The target is a bacterial NTF2 fold immunity protein domain-containing protein, possibly just one domain of it. Its site combines helices, loops and an exposed strand edge, and the binder is a 63-residue minibinder.

Target sequence: MSSTEQALKVLKLFLTEMKKWEDYWFEFRCANLGVNLNYRKELKQEIDAIYEKYVTVRERKLGKQVALSTQYPSTFTPDGEIISCELSANNKKIVIEVHKKFDTGVVYEYRYTLIFKNKEWRVDKREVLEYDGRWCKSSL

Starting binder: MSKEAFELLEKFVVSQKINERNGRPVAEFLLKPGVDPEKVRKKIKELPEEYRRAIPVFYYLNQ

The two are predicted to dock like this:
């Protein structure tokens, strides 16, 4: 399996688990609006486990692990179209562009950076293409 | 809001985010271009009570 194929596998597994987490907890919250339930520990433990498995370790001030927000439809889309994979010259960094057209007609153009370290690929950051043509931070 | 509630608002919104702020549920709606927030607020009032317990917040893509 090539370096690019290995990185793509990691990205798709990450997106799959993030989508499952987000869809489940979004529906749970919708069913329990205004009810005082202590579910935040379980929700947090699950997303921490996903990050521990697939994401680079660094301090993050934004993102799902920090905000614990859940959105429908999820922007973590394992079924998105892979547009390009650009592997760095030293084979330690790859940038993967993913496009997803949602049923609402909105198209999101995402760019994921993965880092190869300690014999494994991990997702480091996500960016989204804004209407003005700039790639802007879209926190994990 | 359930997926069913989202489907009722589908003509007006791109997505819905559920958060908690100071222990209170907040529903953040990303509106489609040109949609009047008051029209969406009116449709939300047509939902069953259990779906209306979140504080609604509206915004547009690229805001």
């Amino acid at each position: 399996m090539s370096s690019t194929e290995q990185a793509l596998k990691v990205l798709k597994l990450f997106l799959t688990e993030m989508k499952k987490w987000e869809d489940y907890w979004f529906e749970f919250r919708c069913a329990n609006l205004g009810v005082n339930l202590n579910y935040r520990k379980e929700l947090k433990q699950e997303i921490d486990a996903i990050y521990e498995k697939y994401v680079t370790v660094r301090e993050r001030k934004l993102g799902k692990q920090v905000a614990l927000s859940t959105q429908y439809p999820s922007t973590f889309t394992p079924d998105g179209e892979i547009i390009s994979c650009e592997l760095s010259a030293n084979n330690k960094k790859i940038v993967i562009e993913v496009h997803k057209k949602f049923d609402t007609g909105v198209v999101y153009e995402y760019r994921y950076t993965l880092i190869f370290k300690n014999k494994e690929w991990r997702v480091d950051k996500r960016e989204v293409l804004e209407y003005d043509g700039r790639w802007c931070k879209s926190s994990l | 809001m359930s997926k069913e509630a989202f489907e009722l608002l589908e003509k007006f919104v791109v997505s819905q985010k559920i958060n908690e702020r100071n222990g209170r549920p907040v529903a953040e709606f990303l509106l489609k271009p040109g949609v009047d927030p008051e029209k969406v607020r009116k449709k939300i009032k047509e939902l069953p009570e259990e779906y209306r317990r979140a504080i609604p917040v509206f915004y547009y893509l690229n805001q």

Initially, the binder's first strand pairs with the target through backbone hydrogen bonds, from binder Gln16 to target Tyr72 and from binder Ile18 to target Thr70. All structures and binding changes here come from a computational model judging predicted interfaces, not from measurement. Each variant is built on the best design so far, called the reference, and compared with it.

## Variant 1

Glu50Asn + Tyr51Phe changes two binder loop residues that only graze target Leu33. Predicted binding is essentially unchanged, and the reference stays. Asn50 hydrogen-bonds to the backbone of target Cys30 and Phe51 rests against that residue, without evident net benefit.

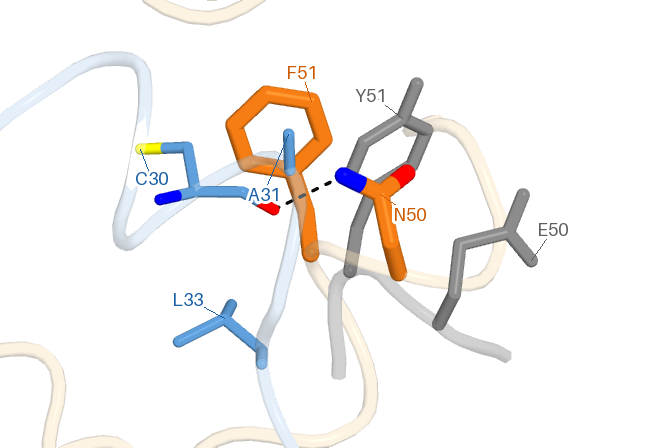
Glu50Asn + Tyr51Phe near target Cys30, Ala31 and Leu33, with old side chains gray, new ones orange and target residues blue. Dashes in these pictures mark polar contacts in a single prediction; a bond that most other predictions lack is treated as absent in the text.

## Variant 2

Ile18Trp + Ala54Leu enlarges a first-strand residue lying against target Phe26 and Arg29, and a loop residue touching target Leu33. The pair comes out about level in the prediction and is not kept. Neither new residue can be placed reliably, so contacts cannot explain the result.

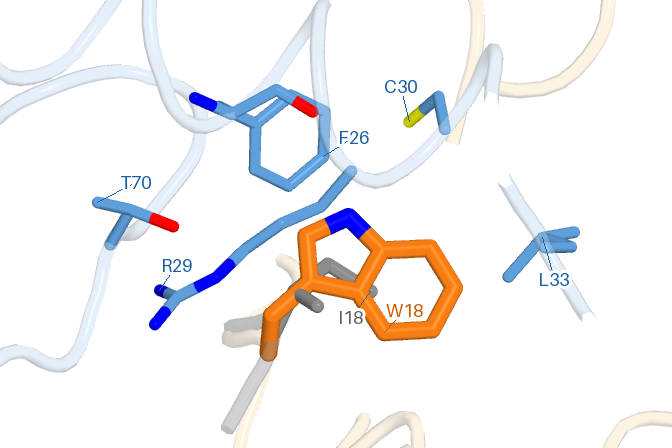
Ile18Trp beside target Phe26, Arg29 and Cys30.

## Variant 3

In Glu10Lys + Gln16Ile, the first-helix glutamate has no stable target contact, while the strand glutamine lies against target Phe26. The variant is predicted to bind much better and becomes the reference.

Ile16 keeps that packing and the backbone bond, and Lys10 brushes target Thr104. Binder Phe6 and Lys32 also reach Thr104, and binder Val14 meets target Tyr108, although binder Ser15 eases off target Gln71. A hydrophobic, strand-favoring isoleucine plausibly suits the aromatic neighbor better than glutamine, but either replacement could contribute.

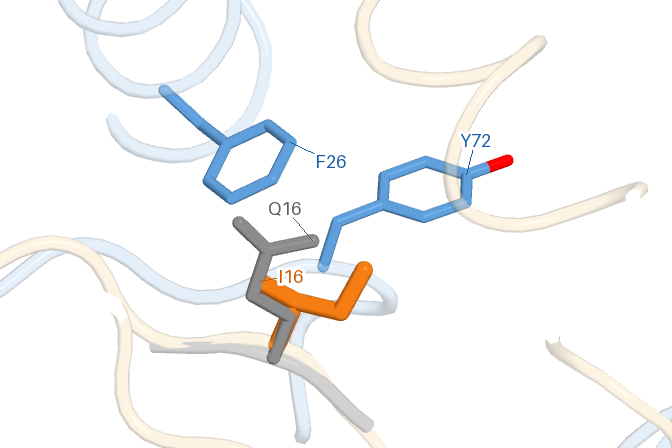
Gln16Ile with target Phe26 and Tyr72.

## Variant 4

Leu8Lys + Asn22Asp alters a first-helix position and a loop position, neither in steady contact with the target. The prediction hardly moves, so the reference stands. The new side chains likewise make no lasting contact, which may explain the indifference, though binder Val14 leaves target Tyr108.

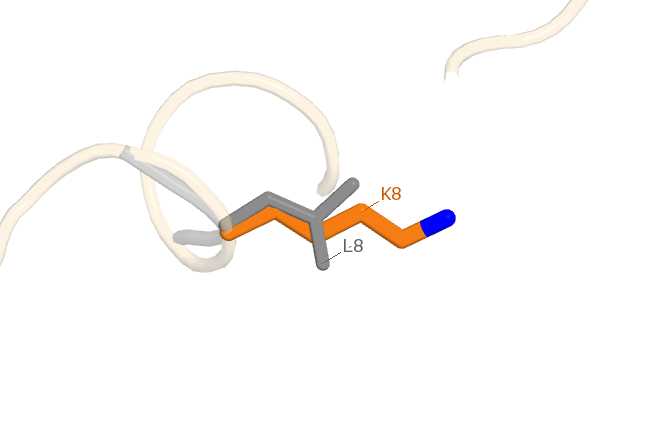
Leu8Lys, with no target residue near enough to draw.

## Variant 5

Ser2Ile + Ile16Tyr replaces a serine near the binder's amino terminus, which touches target Phe26 and Cys30 and hydrogen-bonds to target Glu27, and the strand isoleucine on Phe26. This is expected to hurt greatly and is discarded. Both new residues retain the packing, but the bond to Glu27 disappears, as does the one from binder Ile18 to target Arg29. Losing the serine hydroxyl may matter, or the bulky tyrosine may shift the strand.

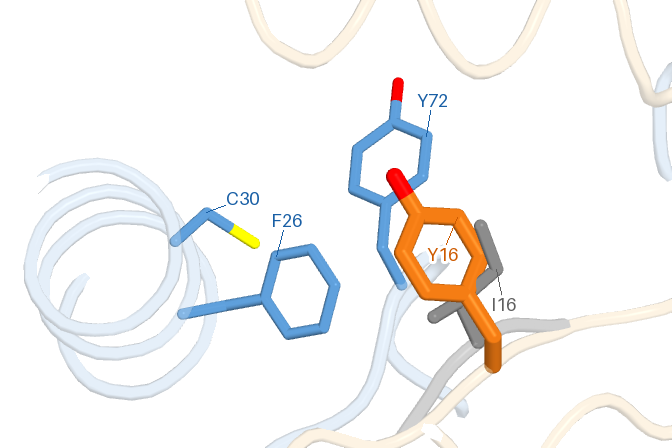
Ile16Tyr among target Phe26, Cys30 and Tyr72.

## Variant 6

Leu8Lys + Lys17Gly changes the noncontacting helix leucine and removes a strand side chain resting on target Ser69 and Gln71. The pair is predicted to strengthen binding, and both replacements are carried forward.

Lys8 has no steady contact and Gly17 only skims the target. However, new hydrogen bonds join binder Ile18 to target Thr70 and binder Asn19 to the backbone of target Ala67, while binder Leu61 meets target Tyr108. Since Leu8Lys also appears in the neutral variant 4, glycine is the likelier cause, perhaps by letting the strand settle closer.

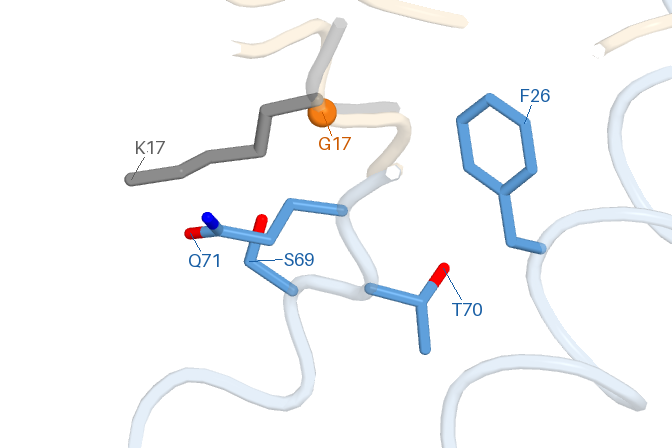
Lys17Gly alongside target Phe26, Ser69, Thr70 and Gln71.

## Variant 7

Lys10Glu + Ile16Leu restores glutamate where lysine grazes target Thr104, and swaps the isoleucine on target Phe26 for its isomer. It comes out far behind in the prediction and is dropped. The contacts remain the same and offer no explanation. Leucine's weaker strand preference and the charge reversal are both candidates.

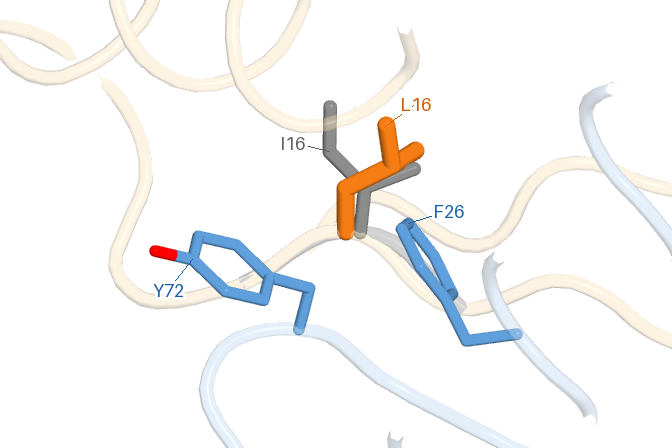
Ile16Leu next to target Phe26 and Tyr72.

## Variant 8

Ser15Pro + Glu20Phe alters the first strand twice. The serine lightly touches target Gln71, Tyr72 and Pro73, while the glutamate forms salt bridges with target Arg29 and Arg40 and a hydrogen bond with target Tyr39. Predicted binding weakens sharply, and the reference holds.

The binder adopts a different pose, with Pro15 on target Thr104 and Val106, and Phe20 on target Phe26, Arg29 and Cys30. Proline tends to distort strands and phenylalanine cannot form salt bridges, so either could drive the rearrangement.

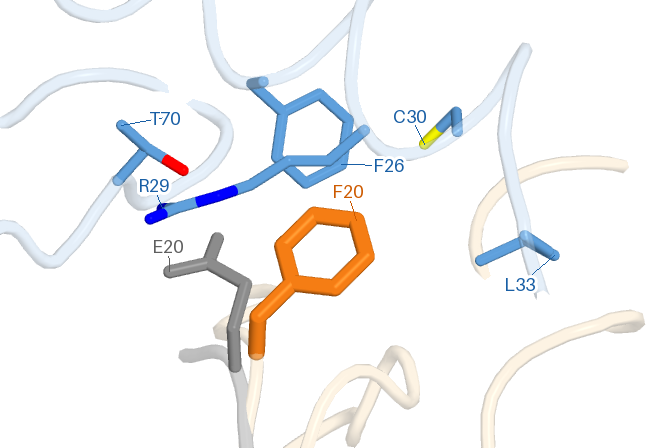
Glu20Phe near target Phe26, Arg29 and Cys30, with the old binder laid onto the new pose.

## Variant 9

Ser2Asn + Ile18Thr replaces the serine bonded to target Glu27 and the strand isoleucine nestled against target Phe26, Arg29 and Cys30. The variant is predicted to bind much worse and is set aside. Asn2 merely brushes Cys30, while Thr18 hydrogen-bonds to target Thr70 but no longer packs against Cys30. That polar bond may be poor compensation for the lost packing and Glu27 bond.

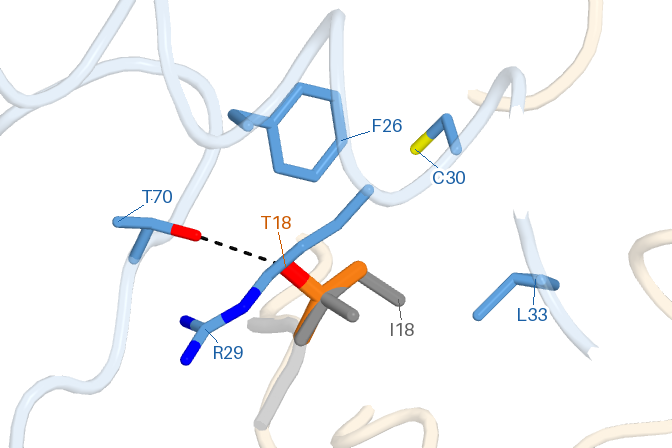
Ile18Thr with target Phe26, Arg29, Cys30 and Thr70.

## Variant 10

Phe6Arg + Ile16Phe changes the helix ring that sits on target Tyr72, Pro73 and Thr104, and the strand residue on target Phe26. A large loss of binding is predicted, leaving the reference in place. Arg6 moves to Phe26 and forms a salt bridge with target Glu27, Phe16 keeps the old contacts, and binder Lys3 leaves Tyr72. Uncovering the Tyr72 patch probably costs more than the bridge returns, though bulk at position 16 may contribute.

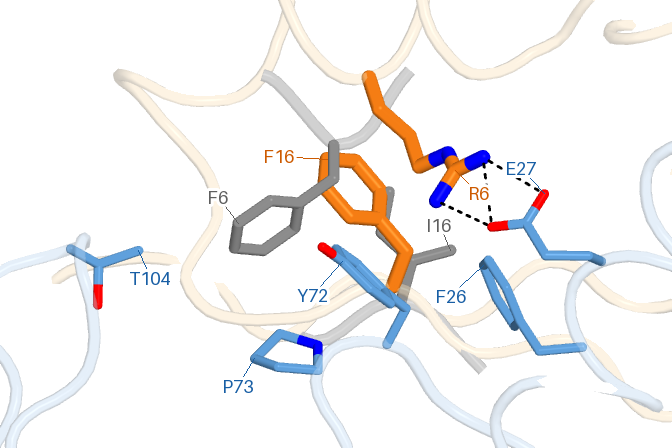
Phe6Arg + Ile16Phe amid target Phe26, Glu27, Tyr72, Pro73 and Thr104.

## Variant 11

Phe6Ala + Gly17Ile removes the same ring from the target's Tyr72 patch and adds a side chain where glycine skims the target strand. This is expected to hurt, and neither replacement is kept. Ala6 reaches only Tyr72. Ile17 rests on target Gln71, but the contacts gained in variant 6 vanish, supporting the idea that a side chain here holds the strand away.

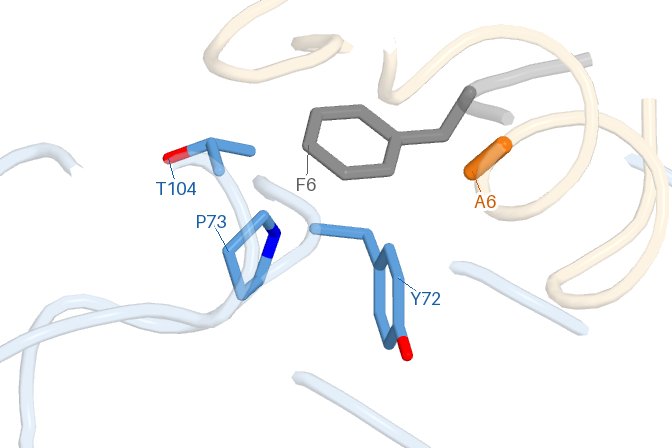
Phe6Ala facing target Tyr72, Pro73 and Thr104.

## Variant 12

Lys3Trp + Ile16Val replaces a first-helix lysine lying on target Tyr72 and shortens the isoleucine on target Phe26. The variant comes out behind in the prediction, so the reference remains. Trp3 still touches Tyr72, but binder Phe6 loses target Pro73. Val16 keeps its backbone bond without packing against Phe26, suggesting that strand preference needs sufficient reach, although tryptophan may share the blame.

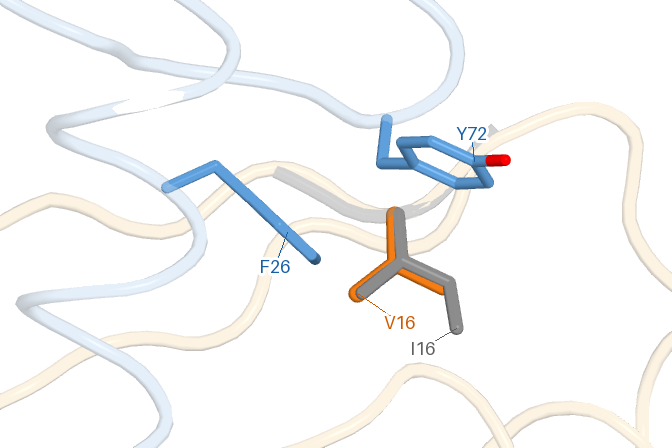
Ile16Val beside target Phe26 and Tyr72.

## Variant 13

Phe29Ile + Leu61Ile changes a second-strand residue without steady target contact and a loop residue on target Tyr108. The design is predicted to bind better and becomes the reference. Ile29 stays off the interface, Ile61 remains on Tyr108, and binder Lys3 gains packing against target Glu27. These small differences explain little; a subtle adjustment of fold or fit is possible.

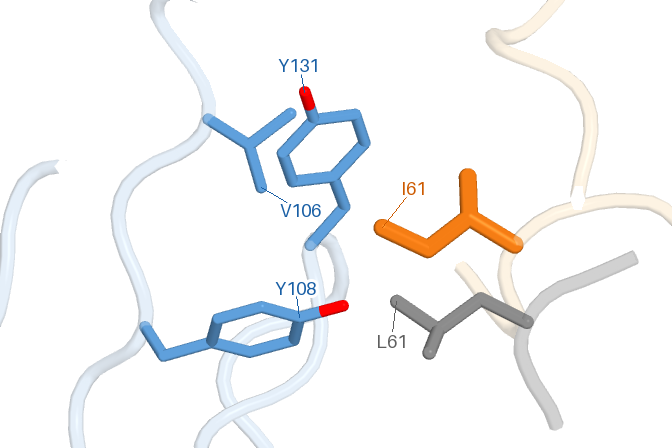
Leu61Ile near target Val106, Tyr108 and Tyr131.

## Variant 14

In Ser2Met + Lys3Ser, the outgoing serine now only grazes target Phe26 and Cys30, whereas the lysine lies on target Tyr72 and forms a salt bridge with target Glu27. The pair is predicted to weaken binding greatly and is rejected. Met2 reaches Tyr72, and Ser3 offers Glu27 only a backbone hydrogen bond. Lost charge pairing probably matters, both here and between binder Glu20 and target Arg29, whose bridge also breaks.

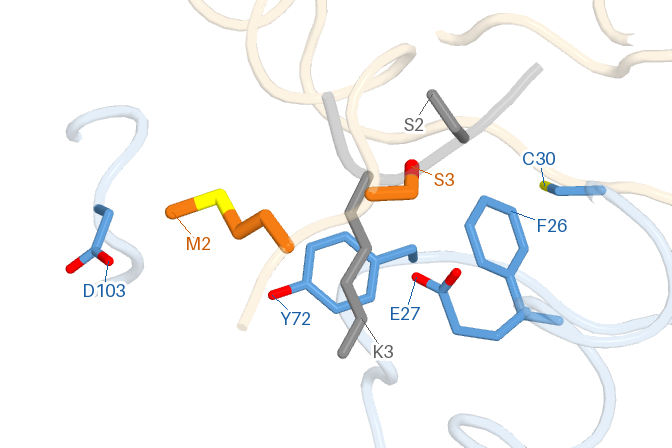
Ser2Met + Lys3Ser with target Phe26, Glu27, Cys30 and Tyr72.

## Variant 15

Lys3Glu + Glu20Gln reverses the charge paired with target Glu27 and neutralizes the one paired with target Arg29 and Arg40. In the prediction it falls far behind the reference, which stays. Glu3 retains only target Tyr72, Gln20 has no stable contact, and binder Asn19 loses its hydrogen bonds. Charge complementarity appears important, though the two positions' shares cannot be separated.

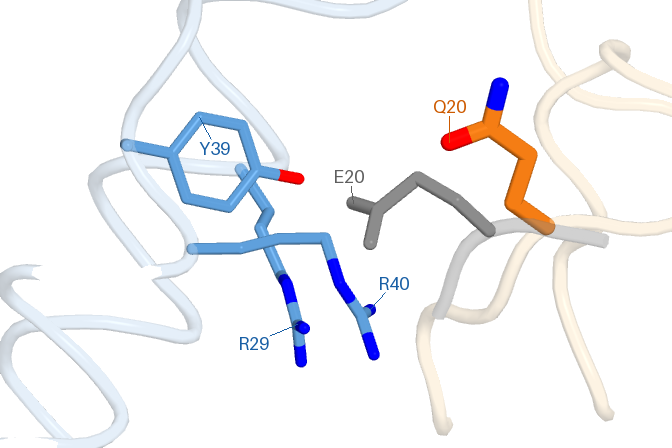
Glu20Gln facing target Arg29, Tyr39 and Arg40.

## Variant 16

Phe6Tyr + Asn62Lys adds a hydroxyl to the ring on target Tyr72, Pro73 and Thr104, and changes a loop residue grazing target Glu130. Binding is expected to stay about the same, and the pair is not adopted. Tyr6 preserves the packing and hydrogen-bonds to target Asp103, while Lys62 remains peripheral. The ring itself seems to supply what this patch needs.

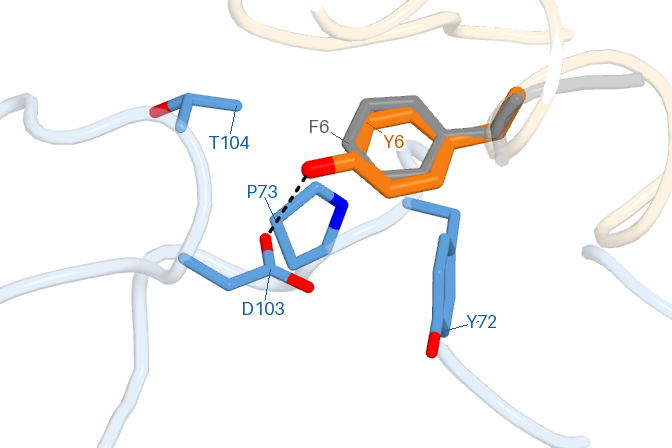
Phe6Tyr among target Tyr72, Pro73, Asp103 and Thr104.

## Variant 17

Asn19Thr + Pro25Ile replaces a first-strand asparagine, which hydrogen-bonds to target Arg29, Arg40 and the Ala67 backbone, and a second-strand proline on target Leu33. Much worse binding is predicted, so neither is retained. Ile25 still meets Leu33, but Thr19 only rests on target Ser69, and binder Glu20 loses its bridge to Arg29. Threonine is probably too short to sustain the polar network, although removing proline could also loosen the backbone.

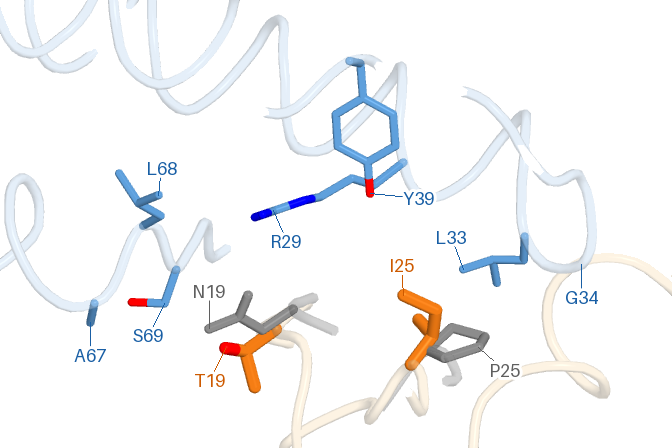
Asn19Thr + Pro25Ile near target Arg29, Leu33, Tyr39, Ala67 and Ser69.

## Variant 18

Phe6Met + Ile18Gln exchanges the ring on the target's Tyr72 patch and the isoleucine against target Phe26, Arg29 and Cys30. The variant is predicted to bind worse and is not kept. Met6 touches Tyr72 alone, while Gln18 preserves the existing contacts. Reduced coverage at position 6, or a polar amide on a largely nonpolar surface, could account for the decline.

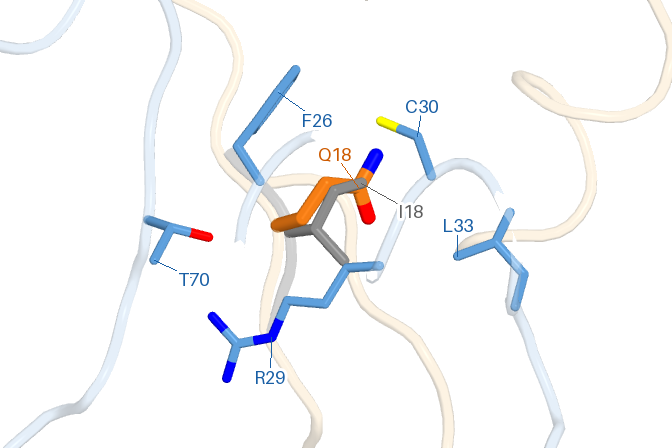
Ile18Gln beside target Phe26, Arg29, Cys30 and Thr70.

## What the predictions favor

The best design is variant 13, which carries Leu8Lys + Glu10Lys + Gln16Ile + Lys17Gly + Phe29Ile + Leu61Ile. It is predicted to bind far better than the start, with a confidently modelled interface.

Final binder: MSKEAFEKLKKFVVSIGINERNGRPVAEILLKPGVDPEKVRKKIKELPEEYRRAIPVFYYINQ

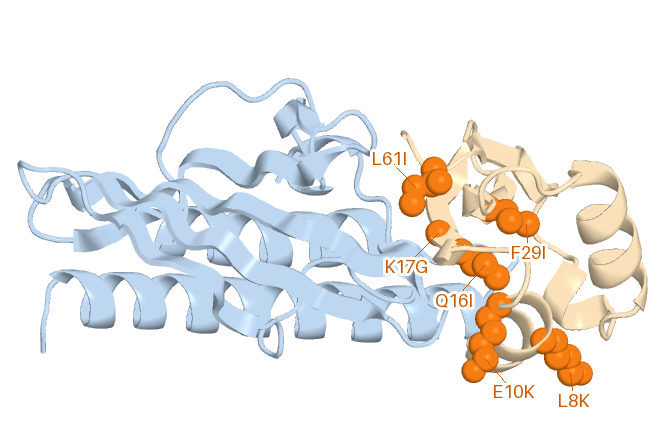
The final complex, with the target pale blue, the binder pale orange and side chains that differ from the start as orange spheres.

The predictions favor a binder strand paired with target Thr70 and Tyr72, carrying isoleucines at positions 16 and 18 near target Phe26, with glycine between them. Next, binder Asn19 and Glu20 supply an amide and a negative charge for target Arg29 and Arg40. On the binder helix, position 3 favors a positive charge for target Glu27, and position 6 a phenylalanine or tyrosine ring across target Tyr72, Pro73 and Thr104. Nonpolar binder Val14, Pro25 and Ile61 cover target Val106, Leu33 and Tyr108, respectively.

Because replacements come in pairs, these preferences remain inferences. The predictions argue against removing the salt bridges, shortening Asn19, giving up the ring at 6, making 18 polar, replacing Ile16 with a larger, smaller or differently branched side chain, or putting bulk at 17 or proline at 15.